# Fitting a helical minibinder to RimM

How can a small helical protein cover an oily patch that is bordered by charge? Burying nonpolar side chains is favorable, but nearby charged groups may lose their water and need new partners. This is the problem posed by a site on the ribosome maturation factor RimM from Methylobacillus flagellatus, where strands and loops mix aromatic and aliphatic residues with acidic ones.

Target sequence: MQIVSELVIMGRIVAPYGVYGWVKVQPATEYVDSLFDYGRWMLGRGDPKQPEQWQSCEVEKAKVHNDLLLVKLQGIDDRDQAFSCKGMYVAVYRDELPEPEEGEYYWSDLIGLQVRNQQEVDFGQVVDVFATGANDVLVVKGDRERLVPFIGQVVLEVDTDGKTMLVDWDPEF

Starting binder: HLSKEEKELIRRMREILKKIDGLSLEEQAKNLVIMGLDLRTLQKRGVDSEEYREARRKYAEAVEKYRERRRQ

Predicted starting complex, target first:
Amino acid sequence: MQIVSELVIMGRIVAPYGVYGWVKVQPATEYVDSLFDYGRWMLGRGDPKQPEQWQSCEVEKAKVHNDLLLVKLQGIDDRDQAFSCKGMYVAVYRDELPEPEEGEYYWSDLIGLQVRNQQEVDFGQVVDVFATGANDVLVVKGDRERLVPFIGQVVLEVDTDGKTMLVDWDPEF
Amino acid sequence: HLSKEEKELIRRMREILKKIDGLSLEEQAKNLVIMGLDLRTLQKRGVDSEEYREARRKYAEAVEKYRERRRQ
Repeated sequence: MQIVSELVIMGRIVAPYGVYGWVKVQPATEYVDSLFDYGRWMLGRGDPKQPEQWQSCEVEKAKVHNDLLLVKLQGIDDRDQAFSCKGMYVAVYRDELPEPEEGEYYWSDLIGLQVRNQQEVDFGQVVDVFATGANDVLVVKGDRERLVPFIGQVVLEVDTDGKTMLVDWDPEF
Repeated sequence: HLSKEEKELIRRMREILKKIDGLSLEEQAKNLVIMGLDLRTLQKRGVDSEEYREARRKYAEAVEKYRERRRQ
């Protein structure tokens, strides 16, 4: 039995940049930090579950500019070529995503986790994550929505395989 | 009686509460998290002053206003 690896969309090419083939890439918010770890992206407009319809492309250079990435792709050398890429999605294989460092998580891996506190109060599921500059914040939706800071004093255990999270947080906060 | 640090946390929460109704939804959420952490710190230290209880009451009101606003 062979596991068929599917593509994970990491962003979208939204515009050319300049006249030498650079493109602007709007990253998916869940995957921004991981895009720099790949020297090769899959580009396509098709179904990510059918990766044979996608084209492999080497990343020559990339840098962050505001909320976008500026990217030079191998073989895309002028503005006309860059414009032809507009609307393409950028993806990598799921098994190529780097393992996060210990204590770090992709936001997409936190979505859907069931959250309880140490007193077995059910807070519901993580439905969103956002940054505050000092720490990430979980939006947890159950009988009501709660804002739970994603810091080690508050989030005690995360089990992405078991889809659970244990927190030290007062239900009335 | 409150320590200097504990008084500073309560002062910060009071300053946030003065401005919070005028903030965007995103900024309200960020500031509510800051206050929740401050309240947790005070709670863990066993603080139970009138200043703390007032801040906690106003925090609970601000959270409820935020939830109502978000549902619109």

Every complex described here is a computed model, and every outcome is a prediction rather than a measurement.

The binder has 72 residues, so all higher numbers below belong to the target. Its helix 2 runs from the target's strand residues Phe130, Val137 and Leu147 to the loop spanning Asp168 to Phe173, while helix 3 also touches Leu147 and Phe173. Each round starts from the best design so far and is compared with it, and swaps carry forward only where stated.

## Round 1: L37G, L39F, Q43D

With L37G, L39F and Q43D in helix 2, predicted affinity falls sharply. Beforehand, Leu37 rests on the target's Pro149 and Ile151, Leu39 and Gln43 touch Phe173, and Gln43 hydrogen-bonds to Asp170. The variant cannot be placed reliably. Glycine removes a nonpolar side chain and tends to loosen helices, while aspartate could repel Asp170, so several causes are plausible.

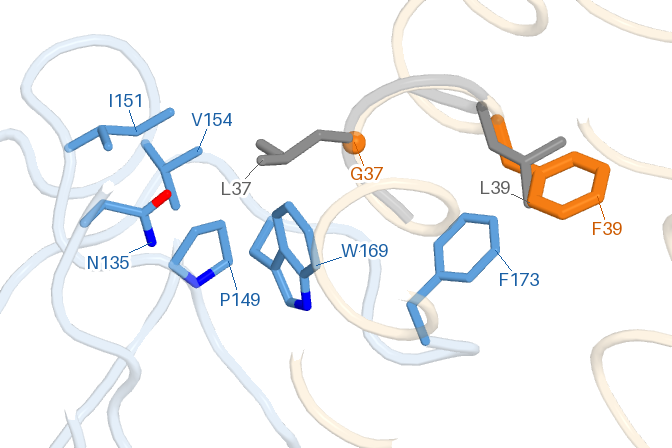
L37G and L39F near the target's Pro149, Ile151 and Phe173, with old side chains gray, new ones orange and target residues blue. The close-ups each come from a single predicted structure, whose polar contacts are dashed; some don't hold up in repeat predictions, and the text doesn't count them.

## Round 2: R40Y, R67E

R40Y in helix 2 and R67E in helix 3 improve the modelled interface, and both carry forward. Tyr40 trades arginine's salt bridge with the target's Asp168 for a hydrogen bond, while still bonding to the Gln153 backbone and lying against Val154 and Trp169. A rigid ring with a polar tip may suit this mixed surface. Glu67 sits near the like-charged Glu145, making tyrosine the likelier contributor, though neither swap is tested alone.

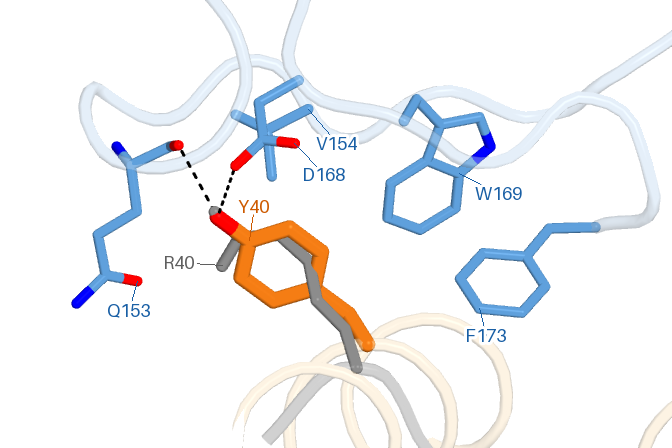
R40Y among the target's Gln153, Val154, Asp168 and Trp169.

## Round 3: V33I, R56H

After V33I in helix 2 and R56H in helix 3, computed binding goes far down. Val33 had touched the target's Val137, and Arg56 had paired with Glu172 while leaning on Phe173. No dependable pose emerges. Isoleucine may crowd the strand, and the shorter, mostly neutral histidine is unlikely to keep the salt bridge.

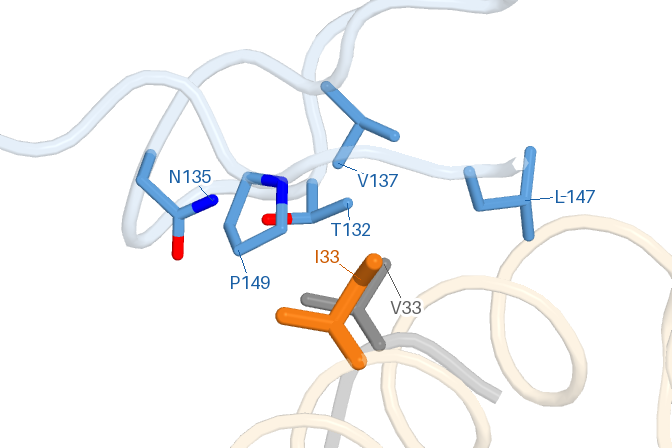
V33I beside the target's Val137, Leu147 and Pro149.

## Round 4: V63M

The single swap V63M in helix 3 raises predicted affinity and is kept. Both side chains contact the target's Leu147, but the longer, flexible methionine may fit against it more closely, and it generally suits a helix better than valine. Elsewhere, the binder's Arg56 gains a salt bridge with Asp170.

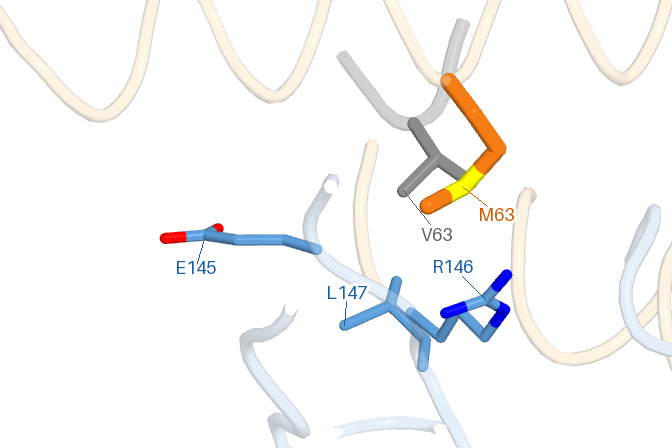
V63M next to the target's Glu145, Arg146 and Leu147.

## Round 5: K44D, Y59H, R70K

K44D, Y59H and R70K leave computed binding about level and are not kept. On helix 2, Asp44 loses lysine's salt bridge to the target's Asp168. On helix 3, His59 still touches Phe173 and Lys70 still pairs with Glu145. Either the lost bridge matters little, or it is offset by other changes, such as Glu67 no longer lying close to Glu145.

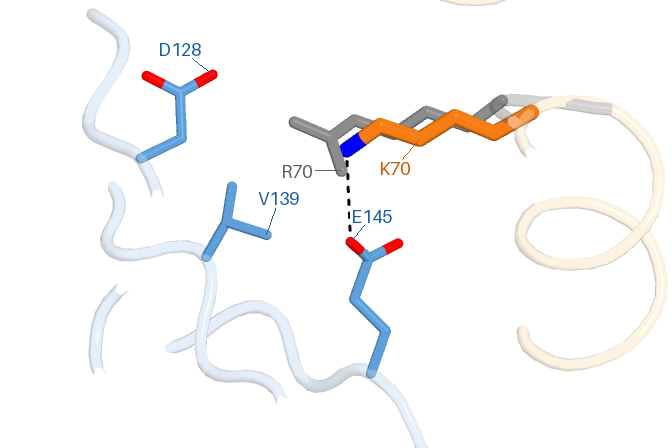
R70K with the target's Asp128, Val139 and Glu145.

## Round 6: R11K, Y40R, M63V

Combining R11K with the reversals Y40R and M63V makes the modelled interface deteriorate greatly. Position 11, in helix 1, has no lasting target contact either way. Arg40 regains its salt bridge with the target's Asp168, and Val63 still reaches Leu147, so the contacts alone do not explain the drop. The result does agree with rounds 2 and 4, and it shows that restoring a salt bridge guarantees nothing.

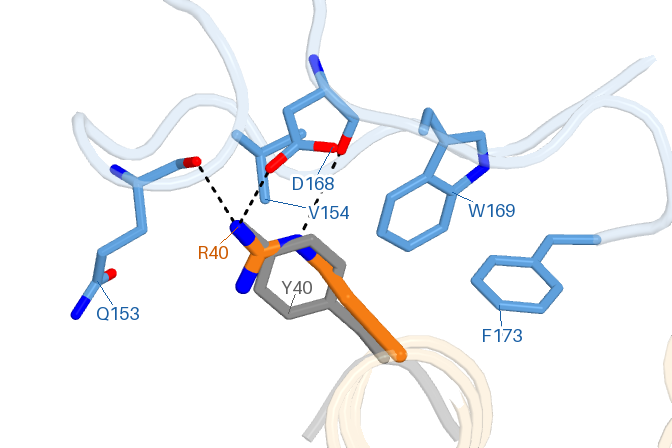
Y40R near the target's Gln153, Asp168, Trp169 and Phe173.

## Round 7: Q43Y, K44Y, Y59F

Q43Y, K44Y and Y59F send predicted affinity steeply down. The variant has no trustworthy pose. Tyrosines replace the helix 2 residues that bonded to the target's Asp170 and Asp168, and may be too bulky for that acidic loop. Position 59, previously against Phe173, loses only a hydroxyl.

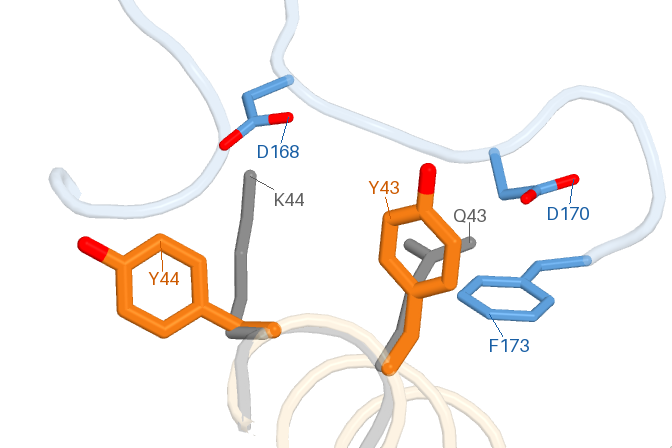
Q43Y and K44Y, laid onto the earlier design's pose, by the target's Asp168, Asp170 and Phe173.

## Round 8: G36K, Y40S, E67R

With G36K, Y40S and E67R, computed binding drops heavily. The model settles on no clear arrangement. Gly36, in helix 2, had just grazed the target's Trp169 and Phe173, where lysine may not fit, and serine is probably too short to replace Tyr40 against Val154 and Trp169. The effect of replacing Glu67, beside Arg144 and Glu145, cannot be separated from these.

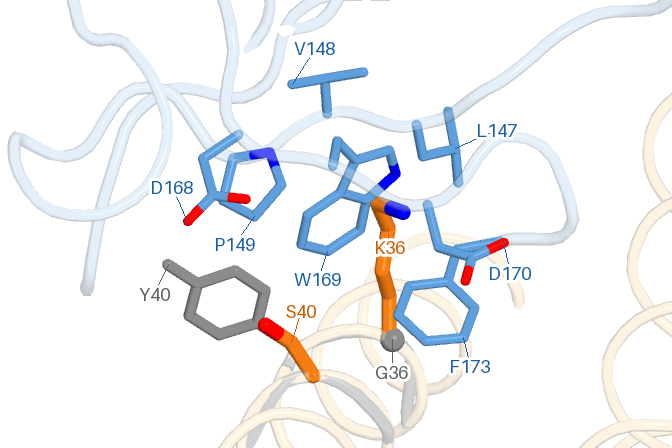
Y40S and G36K, laid onto the earlier design's pose, near the target's Pro149, Asp168, Trp169 and Phe173.

## Round 9: K30H, R56N

Predicted affinity falls with K30H and R56N. On helix 2, His30 keeps lysine's contact with the target's Thr132 and adds Phe130. Asn56, however, gives up salt bridges to Asp170 and Glu172 and only brushes Phe173. Losing a long, positive side chain beside the acidic loop is the likelier cause.

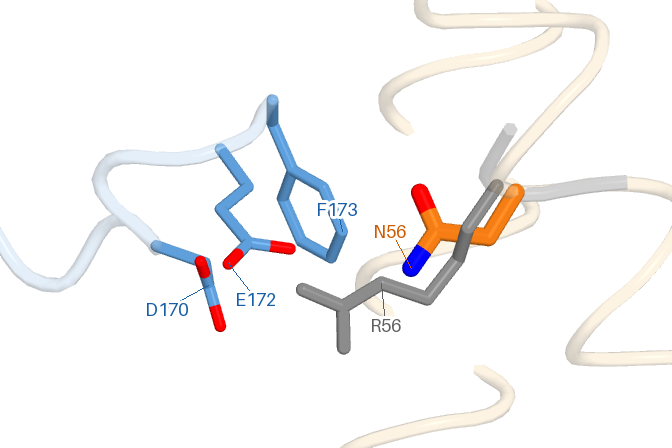
R56N facing the target's Asp170, Glu172 and Phe173.

## Round 10: Q43K, E67Y

Under Q43K and E67Y, the modelled interface deteriorates markedly. Lys43 forms a salt bridge with the target's Asp170 but loses glutamine's contact with Phe173. Tyr67 keeps the hydrogen bond to the Glu145 backbone, adds one to the Arg146 backbone and removes a like-charge pairing. These contacts look reasonable and do not readily explain so large a loss.

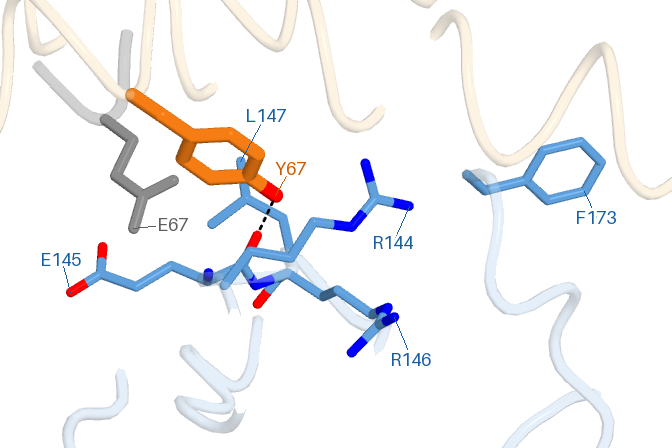
E67Y alongside the target's Arg144, Glu145 and Arg146.

## Round 11: G36L, Q43I

G36L and Q43I, both in helix 2, bring a large fall in computed binding. No convincing complex results. Leucine adds bulk where glycine lay close to the target's Trp169 and Phe173, and isoleucine's side chain cannot hydrogen-bond to Asp170. Either could unseat the helix.

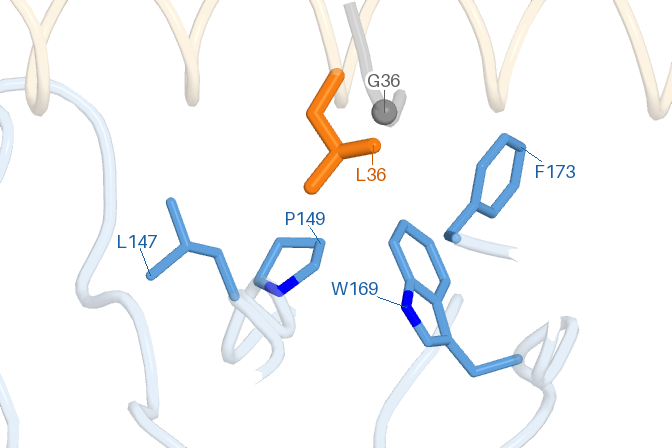
G36L amid the target's Leu147, Pro149, Trp169 and Phe173.

## Round 12: Q43F, Y59F

When Q43F joins Y59F, predicted affinity falls a long way. Both original residues touched the target's Phe173, and the variant's placement is uncertain. Phenylalanine cannot supply Gln43's hydrogen bond to Asp170, which may be the problem, although Y59F also appears in round 7 and cannot be cleared.

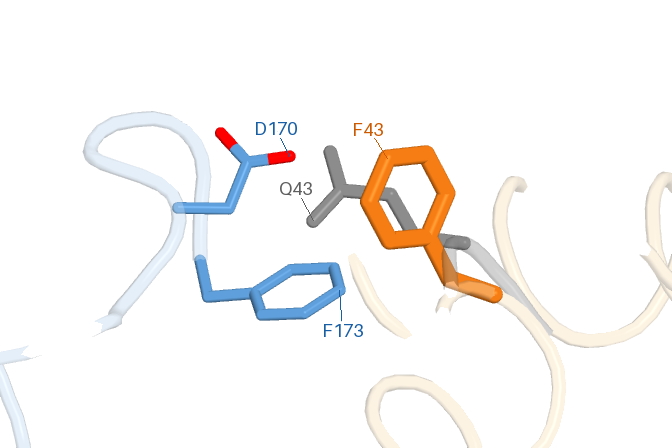
Q43F by the target's Asp170 and Phe173.

## Round 13: A29R, V33A, E67R

With A29R, V33A and E67R, computed binding goes up, and all three carry forward. Arg29, in helix 2, retains alanine's contact with the target's Phe130 and adds a salt bridge to Asp128. Ala33 touches Phe130 as well as valine's partners, Val137 and Leu147. The smaller residue may let the helix settle closer, since the binder's Ile34 now meets Thr132 and Leu37 gains Ile151.

Arg67 exchanges one like-charged neighbor, Glu145, for another, Arg144, and adds a hydrogen bond to the Phe173 backbone. The gain belongs to the combination.

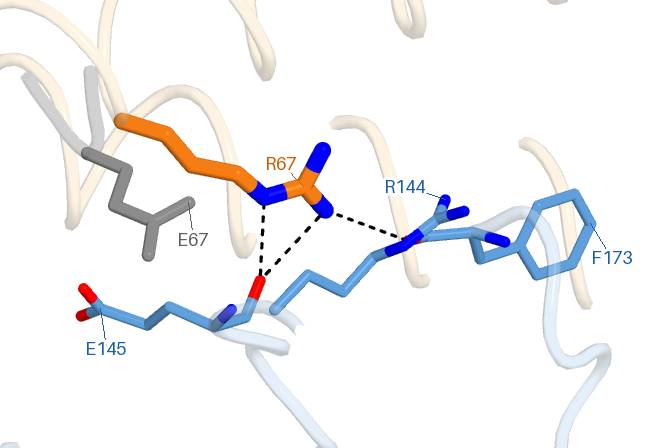
E67R near the target's Arg144, Glu145 and Phe173.

## Round 14: R29M, G36V, R67H

R29M, G36V and R67H cause the modelled interface to deteriorate severely. Met29 touches the target's Phe130 and Leu147 but cannot pair with Asp128, and His67 loses the bond to the Phe173 backbone. Val36 presses on Pro149, Trp169 and Phe173, yet the binder's Ala33, Ile34 and Tyr40 all lose contacts, as though valine were propping the helix away.

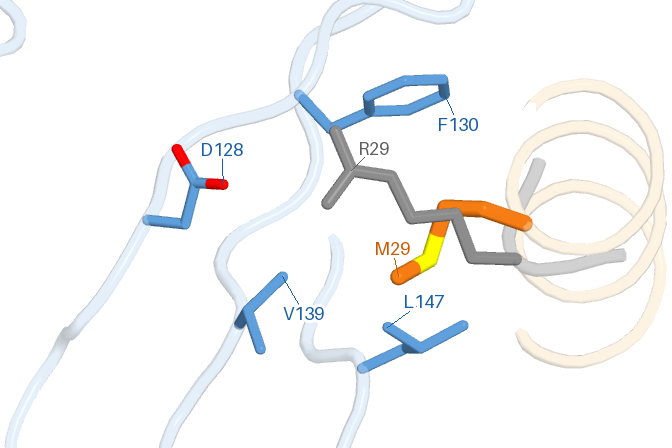
R29M with the target's Asp128, Phe130 and Leu147.

## Round 15: L37E, R56A, Y66D

L37E, R56A and Y66D lower predicted affinity. Glu37 only skims the target's Pro149 and Ile151, which leucine had covered, and Ala56 loses both Asp170 and Phe173. On helix 3, Asp66 puts negative charge near Glu145, which tyrosine had scarcely touched. Each swap makes the binder more negative, probably a poor match for this acidic site.

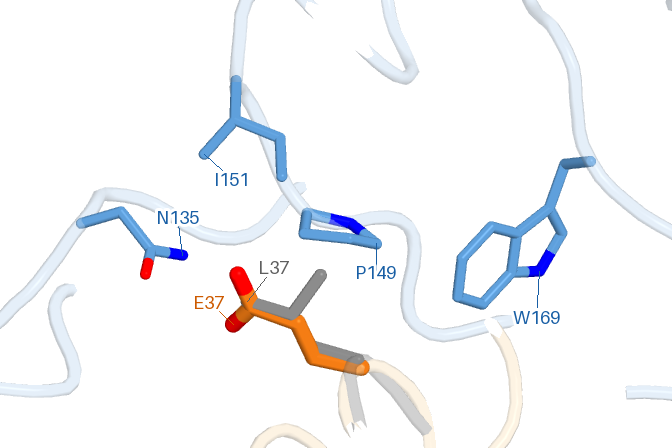
L37E beside the target's Asn135, Pro149, Ile151 and Trp169.

## Round 16: R29Y, L32F

Following R29Y and L32F in helix 2, computed binding goes down sharply. Tyr29 lies against the target's Phe130, Val139 and Leu147 but forfeits the Asp128 salt bridge. Phe32, like leucine before it, hardly reaches Leu147. As in round 14, broader nonpolar contact at position 29 seems a poor substitute for charge.

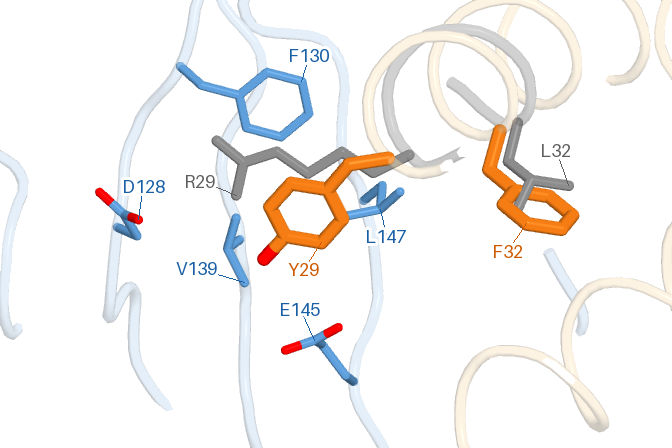
R29Y and L32F near the target's Asp128, Phe130, Val139 and Leu147.

## Round 17: R29S, A33L, M63I

R29S, A33L and M63I produce a steep fall in predicted affinity. Ser29 keeps the target's Phe130 but loses Asp128. Leu33 retains Val137 while shifting from Phe130 and Leu147 to Thr132 and Pro149, suggesting that its bulk changes how the helix sits. Ile63 still meets Leu147, though it is branched near the backbone like the less favored valine.

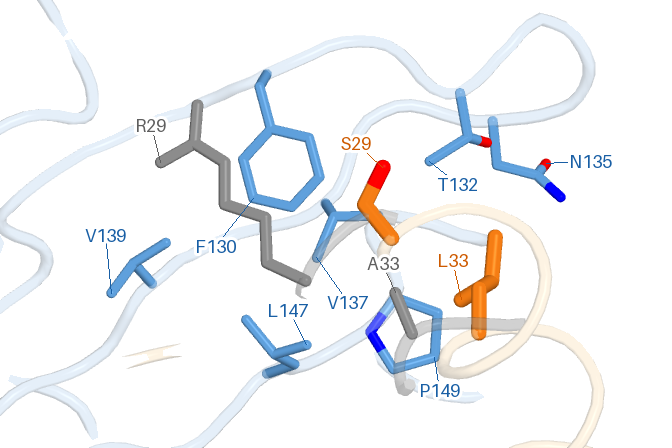
A33L and R29S by the target's Phe130, Thr132, Val137 and Pro149.

## Round 18: I34V, L39I, K44L

With I34V, L39I and K44L in helix 2, the modelled interface deteriorates. Val34 and Ile39 keep their respective target partners, Thr132 and Phe173. Leu44 loses the Asp168 salt bridge, and neighboring Gln43 lets go of Asp170 and Phe173. Since round 5 loses the same bridge without net cost, the disturbance of Gln43 may matter more.

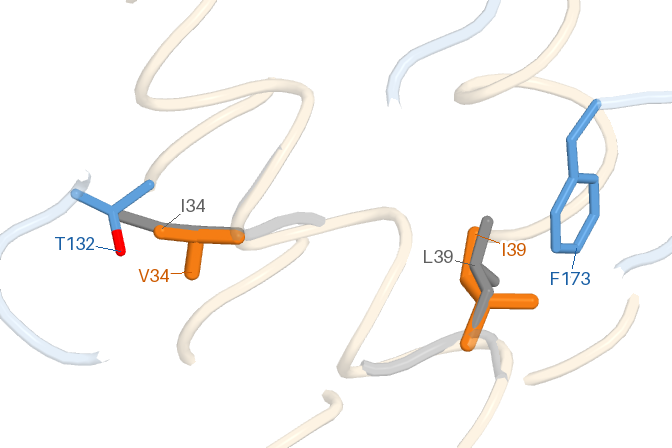
L39I and I34V with the target's Phe173 and Thr132.

## The resulting design

The best design overall comes from round 13: HLSKEEKELIRRMREILKKIDGLSLEEQRKNLAIMGLDLYTLQKRGVDSEEYREARRKYAEAMEKYRERRRQ

It differs from the start by A29R, V33A, R40Y and V63M, with position 67 back at arginine. Its predicted affinity is far higher, and its interface is modelled with confidence.

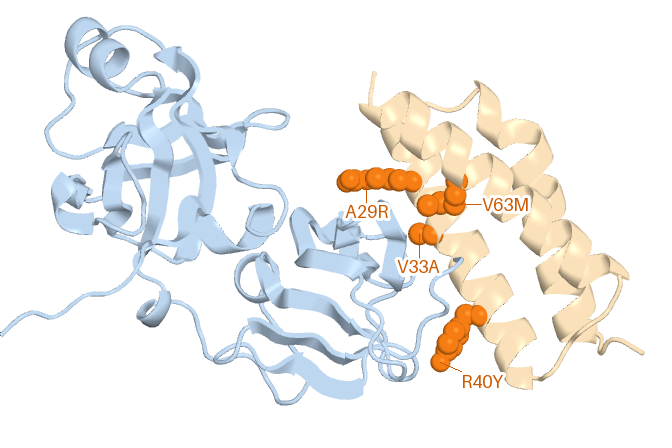
The whole final complex, with the target pale blue, the binder pale orange and side chains that differ from the start as orange spheres.

## What this target wants from a binder

Against the target's strands, the predictions favor a long, positive side chain at binder position 29 to reach Asp128, a small one at 33, and nonpolar ones at 34 and 37. Methionine at 63, against Leu147, is the only preference established by a single swap. The others are inferred from combinations.

Toward the target's loops, the predictions favor tyrosine at 40 and glutamine at 43, each combining packing with hydrogen bonding, and arginine at 56 beside Asp170. The binder's Leu39 and Tyr59 help enclose Phe173, while Lys44 and Arg70 supply further salt bridges, of which the one from Lys44 appears dispensable.

The models argue against anything larger than glycine at 36, added bulk at 33, replacing Gln43, removing the charge at 29 or 56, and putting glycine or an acid at 37. Overall, they favor a helix 2 that can lie close to the nonpolar patch, flanked by longer polar side chains that reach the surrounding acids.